# Mutating a minibinder against a Streptococcus phosphatase/phosphohexomutase

The target was a phosphatase/phosphohexomutase from Streptococcus.

Target sequence: MAYKSIIFDMDGVLFETEDYYYQRRFAFLKSKGISLEHLNPLVFVGARSSQIWSLILGDDMGKWDIPKLEADYADFKSLHPTPYGDCVFEEAKEVIPFLKEAGFSLAVASNTDLDEVKRALTESGLLSYFDRVFSATDCEACKPHPAVYEKACQALGNLKSETLVIEDSQLGIAAGVAAGLTVWAIEDKKWGVDQSQASQRIKNVGELREKLK

Starting binder: MERLLRFYRDLLSTIERLESAGASEMEVRQGLYLRFFEALDSAPPSEAEEVRRIFWSVLKAFRRRMRQ

Predicted structure:
């Protein structure tokens, strides 16, 4: 199978941001006196926003002003923005320029807001290697809806059979599959994510150098 | 300067204390991040960049060691 297009998810694929997101939320919750010892980290990776407070707080949910808590967390996040230059995988910094020079059409497709995706790629020095950059928040629905992958595939101009998606999350893998694309997953050793819908797993993006010869 | 040196030592002592207690890699990282956010919140704005630089240097060295 000869691929011509590669569409990358951002978080957990190009940047080790899931640990930072978890640790930042952990610190915020601790500052509020909210117990953290029972929390499975997967709660933060896989849960919908509407569910996350009920999963964190359980029976105590009624004791909190949820809109206020969300506002306080938003303020906390604004004071501790994601340090993308520090979180970029070294393998990504090496392989992305290589793939571009090898002639692949490259895109990023993320559930993260477009401004943040562009900031991440700018701070890591990767932006200029990508032909296109998309956020699912600008589409009719976010992953697991296929819209962002369908849009990226169409924009890059190659066949679906010539297009490879690199993902790490259950929602993102489902989105790529629903778009009719081949999906390879970055092997998850940290969070326990269900990656069974991917056609193949790789250790990190650096393996693309050898696997796409 | 004295605050920055104290922060650096605090990060190193956090690693030593938690590892001696049998803490997992995740638990050590949690401890480091807690010290980091505390240091950022208490530091004057003029020291924030150096606090970040120290933290990431220590965190990356710790993670590199754990991969071996």
């Amino acid at each position: 199978m000869a691929y011509k297009s590669i569409i990358f998810d951002m978080d957990g694929v190009l940047f080790e941001t899931e640990d930072y997101y978890y640790q930042r939320r952990f610190a915020f919750l601790k500052s509020k006196g909210i117990s953290l010892e029972h929390l499975n980290p997967l709660v933060f990776v896989g849960a919908r926003s509407s569910q996350i407070w009920s999963l964190i707080l359980g029976d105590d949910m009624g004791k909190w002003d949820i809109p206020k808590l969300e506002a306080d967390y938003a303020d906390f996040k604004s004071l501790h923005p994601t340090p993308y230059g520090d979180c970029v995988f070294e393998e990504a910094k090496e392989v992305i320029p290589f793939l571009k020079e090898a002639g692949f059409s490259l895109a990023v497709a993320s559930n993260t807001d477009l401004d943040e995706v562009k900031r991440a790629l700018t701070e890591s020095g990767l932006l200029s290697y990508f032909d296109r950059v998309f956020s699912a928040t600008d589409c009719e629905a976010c992953k697991p809806h296929p819209a962002v992958y369908e849009k990226a595939c169409q924009a890059l101009g190659n066949l679906k059979s010539e297009t490879l998606v690199i993902e790490d999350s259950q929602l993102g893998i489902a989105a790529g599959v629903a778009a009719g694309l081949t999906v390879w997953a970055i092997e998850d050793k940290k969070w326990g994510v269900d990656q069974s819908q991917a056609s193949q797993r790789i250790k990190n993006v650096g393996e693309l150098r050898e696997k796409l010869k | 300067m004295e605050r920055l040196l104290r922060f650096y030592r605090d990060l190193l002592s956090t690693i030593e204390r938690l590892e001696s207690a049998g803490a997992s890699e995740m638990e050590v990282r949690q401890g480091l991040y807690l010290r980091f956010f505390e240091a950022l919140d208490s530091a004057p704005p003029s020291e924030a960049e150096e606090v970040r630089r120290i933290f990431w240097s220590v965190l990356k060295a710790f993670r590199r060691r754990m991969r071996q």

All structures were predicted, and the binding outcomes were computed from their interfaces rather than measured.

1. Swapping the binder's Tyr33 to Asn and Phe37 to Gln was predicted to leave it a far weaker binder. Both rings had rested against target Tyr20, with Tyr33 also meeting target Gln23, and Phe37 meeting target Arg24, Ala27 and His80. The mutant could not be placed reliably, perhaps because small amides could not cover that surface. The starting sequence remained the working design.

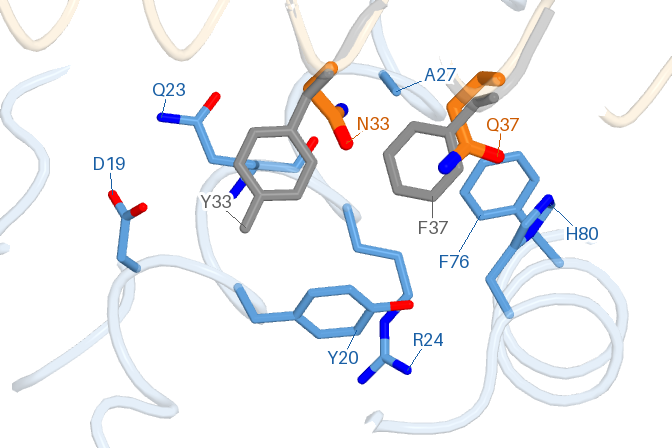
Phe37 to Gln and Tyr33 to Asn on the earlier pose, with old side chains gray, new ones orange and target residues, including Tyr20 and His80, blue. Here and below, any dashes link polar atoms that lie close in one sampled model; the text follows the consensus of the predictions, so the two can differ.

2. With binder Tyr33 mutated to Phe and Phe37 to Asn, predicted recognition of the target deteriorated sharply. Position 33 kept a ring this time, yet no dependable binding mode emerged. Losing the ring at 37 was the likelier cause, although the two mutations were not separated.

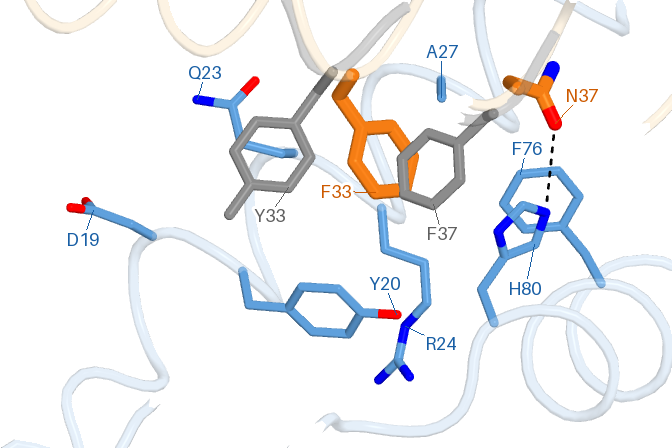
Phe37 to Asn and Tyr33 to Phe, near target Tyr20, Gln23 and His80.

3. Following the binder mutations Gln30 to Val and Phe37 to Gln, computed binding was greatly reduced. Gln30 had hydrogen-bonded to target Tyr22 and leaned on target Phe26, and a valine side chain cannot make that bond. The complex was uncertain, as in both earlier designs lacking Phe37.

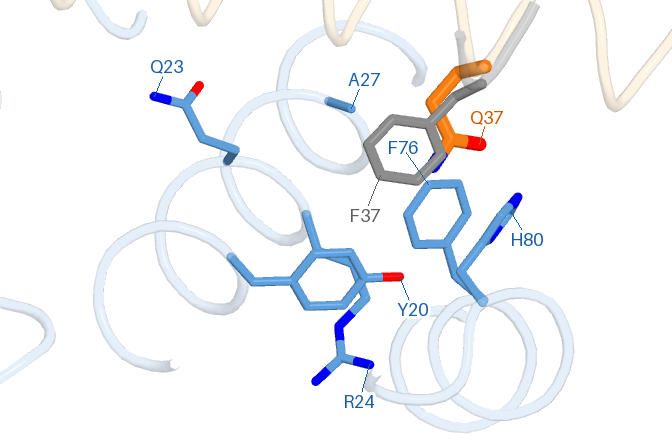
Phe37 to Gln, overlaid on the earlier pose beside target Tyr20, Arg24 and His80.

4. Mutating binder Met26 to Leu and Arg63 to Tyr was expected to strengthen the complex. Leu26 kept methionine's contact with target Tyr22 but lost target Trp191. Arg63 had formed a salt bridge with target Glu16 while sitting near the positive target Lys190, whereas neutral Tyr63 packed against that lysine. Relief of repulsion may have helped, though neither mutation was tested alone. Both entered the working design.

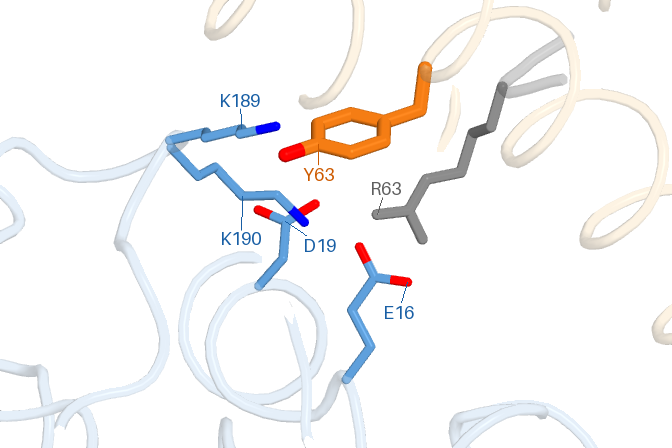
Arg63 to Tyr, near target Glu16, Asp19 and Lys190.

5. Following Arg29 to Leu, Gln30 to Met, Leu40 to Arg and Tyr63 to Ile, the binder was predicted to bind far less tightly than the working design. Arg29 had formed a salt bridge with target Asp19, and Gln30 a hydrogen bond with target Tyr22. Hydrophobic replacements would forfeit both, but with four mutations and no trustworthy pose, the cause stayed open.

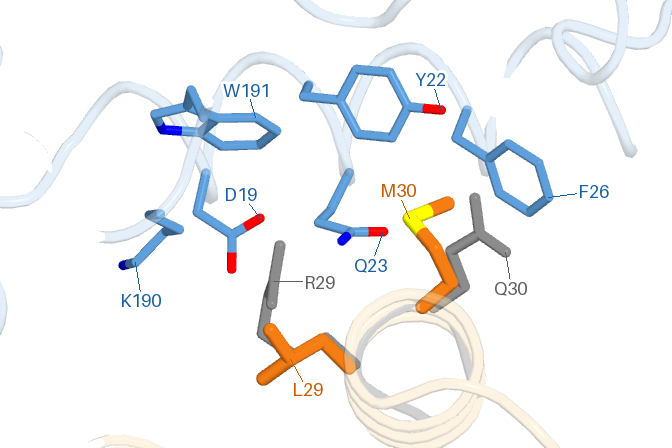
Gln30 to Met and Arg29 to Leu on the earlier pose, near target Asp19 and Tyr22.

6. Swapping binder Phe37 to Ile and Tyr63 to Ser gave a far weaker predicted binder. Ile37 still reached target His80 but lost target Tyr20, Arg24 and Ala27, while Ser63 let go of target Lys190. Binder Tyr33 gained a hydrogen bond to target Asp19, but binder Arg29 stopped packing on that aspartate and lay near the like charge of Lys190. The lost contacts suggested that position 37 needed a ring's breadth as well as hydrophobicity.

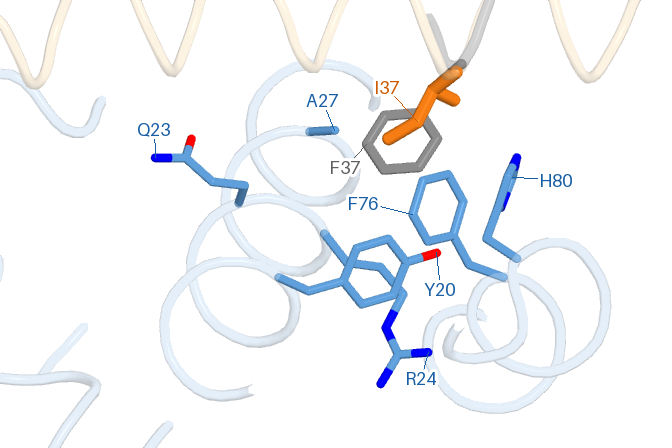
Phe37 to Ile, among target Tyr20, Arg24, Ala27 and His80.

7. When the binder took Leu26 to Arg, Asp41 to Val, Arg52 to Lys and Lys60 to Ile, modelled recognition deteriorated severely. Leu26 had touched target Tyr22, Asp41 had hydrogen-bonded to target His80, and Arg52 had paired with target Asp86, which Lys60 only grazed. No reliable structure showed which change mattered.

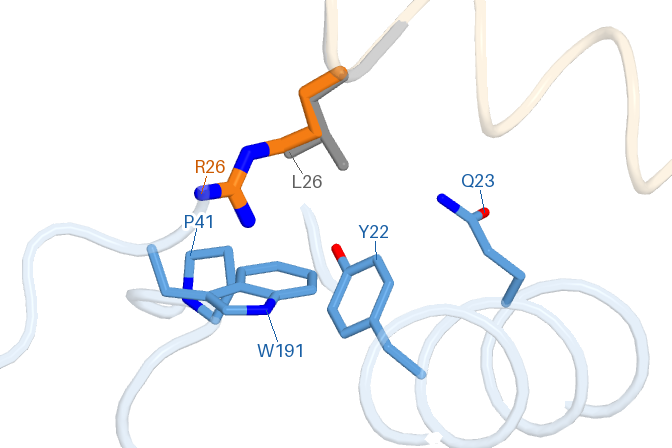
Leu26 to Arg on the earlier pose, near target Tyr22, Pro41 and Trp191.

8. Following binder Arg29 to Leu, Gln30 to Ile, Leu34 to Ser and Lys60 to Thr, predicted binding fell steeply. The mutant found no convincing position. Leucine could not pair with target Asp19 as Arg29 had, and serine was probably too small to replace Leu34 against target Phe26, Ala27 and Lys30.

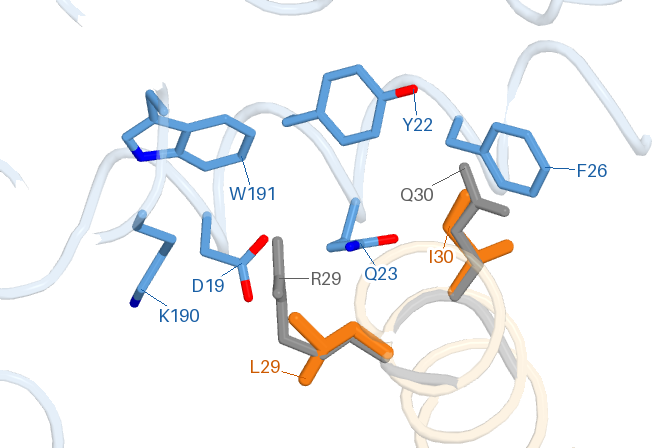
Arg29 to Leu and Gln30 to Ile on the earlier pose, near target Asp19, Tyr22 and Phe26.

9. Mutating binder Leu26 to Trp and Arg29 to Asn was expected to weaken the complex. Trp26 added target Pro41, Lys190 and Trp191 to leucine's contact with target Tyr22, while Asn29 replaced the salt bridge to target Asp19 with a hydrogen bond. Binder Gln30 and Leu40 gained packing, but Gln30 lost its bond to Tyr22 and binder Tyr63 left Lys190. The added contacts apparently did not repay these losses.

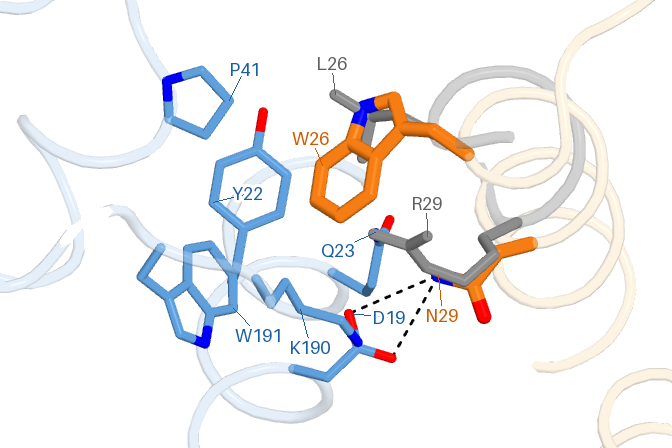
Leu26 to Trp and Arg29 to Asn, near target Asp19, Tyr22 and Trp191.

10. Following Glu25 to Pro, Tyr33 to Phe, Trp56 to Met and Tyr63 to Arg, the binder was predicted to bind less tightly. Position 25 made no lasting contact either way, and Phe33 kept tyrosine's partners. Met56 held target Pro83 and Asp86 but lost Cys87. Arg63 formed salt bridges with target Glu16 and Asp19 but again approached target Lys190. That repulsion or the thinner packing at 56 may have outweighed the bridges.

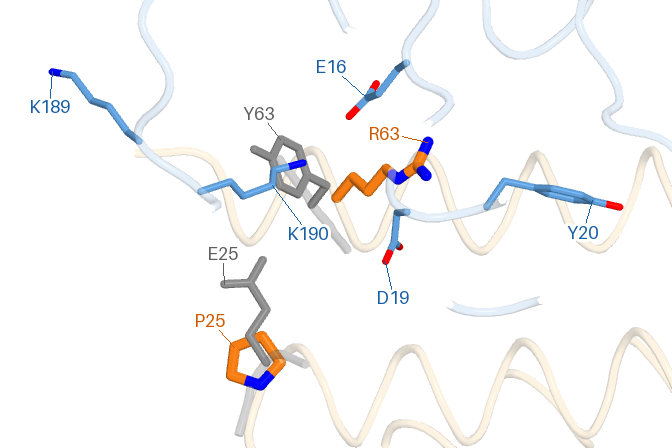
Tyr63 to Arg and Glu25 to Pro, with target Glu16, Asp19 and Lys190.

11. Swapping binder Arg29 to Lys and Phe37 to Tyr left a far weaker binder in the prediction. Both mutations were conservative, yet the complex could not be modelled with confidence. Lysine might have paired less well with target Asp19, or the added hydroxyl might have crowded the site by target Tyr20 and His80.

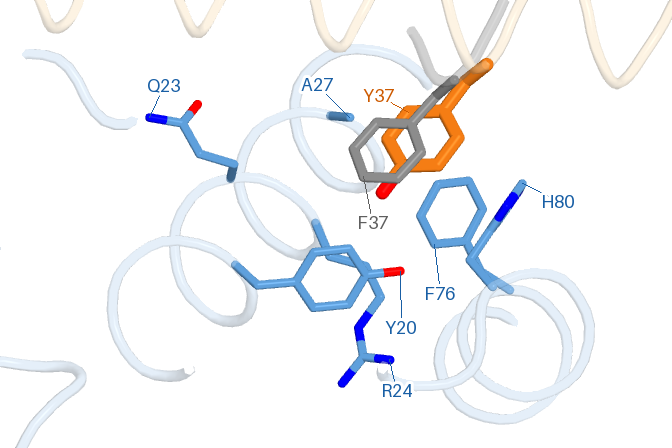
Phe37 to Tyr, among target Tyr20, Arg24, Phe76 and His80.

12. With binder Gln30 mutated to Met, Phe37 to Thr, Trp56 to Arg and Lys60 to His, computed recognition deteriorated greatly. No firm placement emerged, plausibly because two aromatic contacts went at once: Phe37 around target Tyr20, and Trp56 on target Pro83, Asp86 and Cys87.

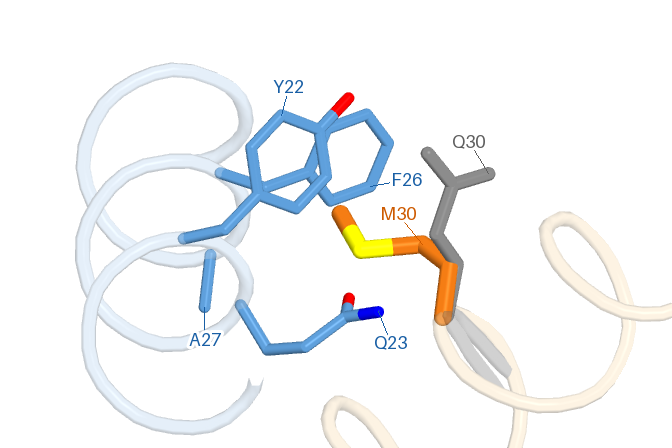
Gln30 to Met, overlaid on the earlier pose beside target Tyr22 and Phe26.

13. Following binder Arg29 to Ala, Gln30 to Tyr, Tyr33 to Ser and Asp41 to His, predicted binding was much reduced. The old side chains had supplied polar links to target Asp19, Tyr22 and His80, plus ring packing on target Tyr20 and Gln23. The new arrangement was too uncertain to interpret.

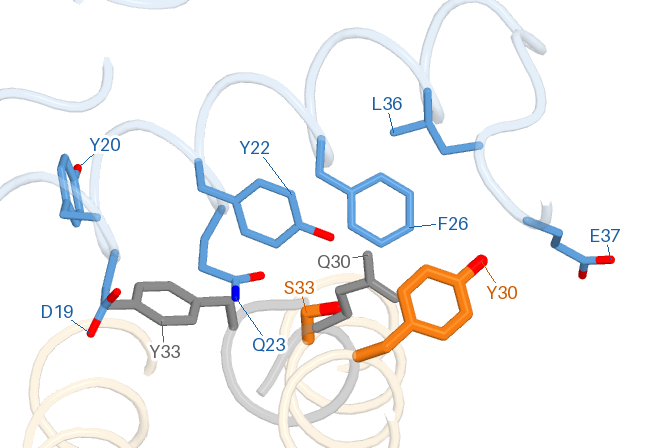
Gln30 to Tyr and Tyr33 to Ser, near target Tyr20, Tyr22 and Phe26.

14. Mutating binder Gln30 to Arg, Tyr33 to Phe, Trp56 to Phe and Met66 to Gln was expected to strengthen the complex. Arg30 preserved the hydrogen bond to target Tyr22 and the packing on target Phe26. Both phenylalanines kept their predecessors' partners, suggesting that plain rings sufficed, and position 66 remained without a stable contact. These unchanged contacts did not explain the gain, and no single mutation could be credited. All four entered the working design.

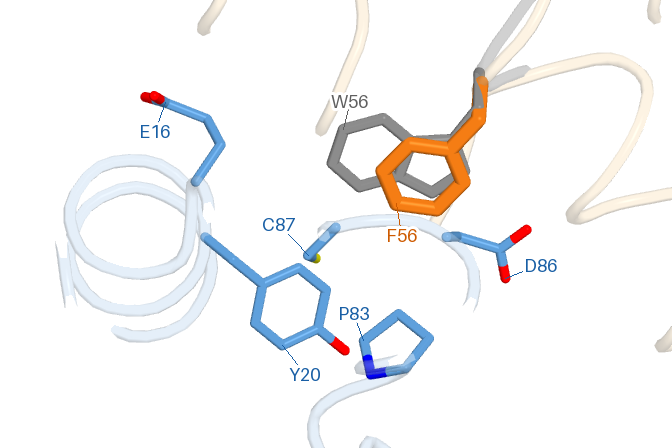
Trp56 to Phe, beside target Pro83, Asp86 and Cys87.

15. Following Arg29 to Ser and Phe56 to His, the binder was predicted to bind far less tightly. Serine could not keep the salt bridge to target Asp19, and the more polar histidine may have suited target Pro83 and Cys87 poorly. No credible pose was found, and the working design stood.

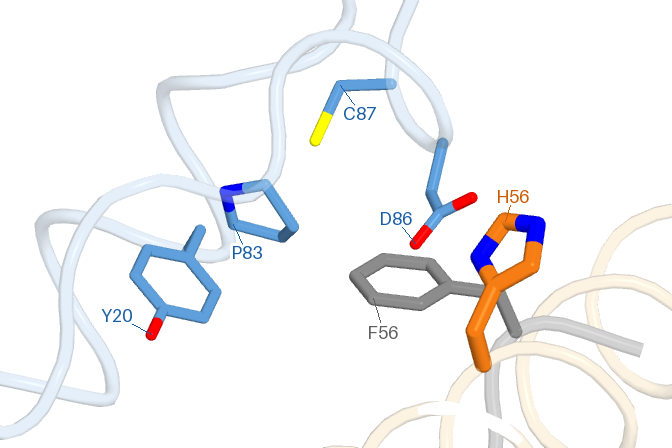
Phe56 to His, beside target Pro83, Asp86 and Cys87.

Design 14 was the best overall, with a confidently modelled interface and far better predicted binding than the start. It carried Met26 to Leu, Gln30 to Arg, Tyr33 to Phe, Trp56 to Phe, Arg63 to Tyr and Met66 to Gln.

Final binder: MERLLRFYRDLLSTIERLESAGASELEVRRGLFLRFFEALDSAPPSEAEEVRRIFFSVLKAFYRRQRQ

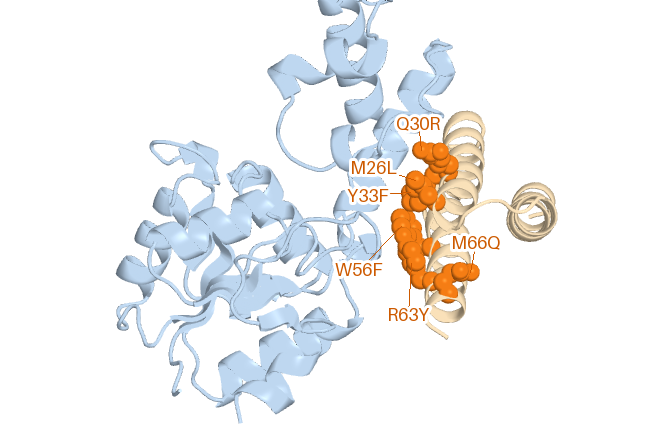
The final complex, with the target pale blue, the binder pale orange and side chains that differ from the start as orange spheres.

The predictions favored aromatic packing flanked by polar links. On the binder's second helix, that meant Phe37 against target Tyr20, Arg24, Ala27 and His80, Phe or Tyr at 33, and leucines at 26 and 34. The polar links came from Arg29 pairing with target Asp19, Arg or Gln at 30 bonding to target Tyr22, and Asp41 bonding to target His80.

On the third helix, they favored Phe or Trp at 56 over target Pro83 and Cys87, and a neutral Tyr63 against target Lys190, which in the final model also hydrogen-bonded to target Asp19. Binder Arg52 paired with target Asp86, while Lys60 bonded to that aspartate's backbone.

The clearest changes to avoid were replacing binder Phe37 or Arg29. Every design that did so was predicted to bind worse, even with similar side chains, although each also carried other mutations.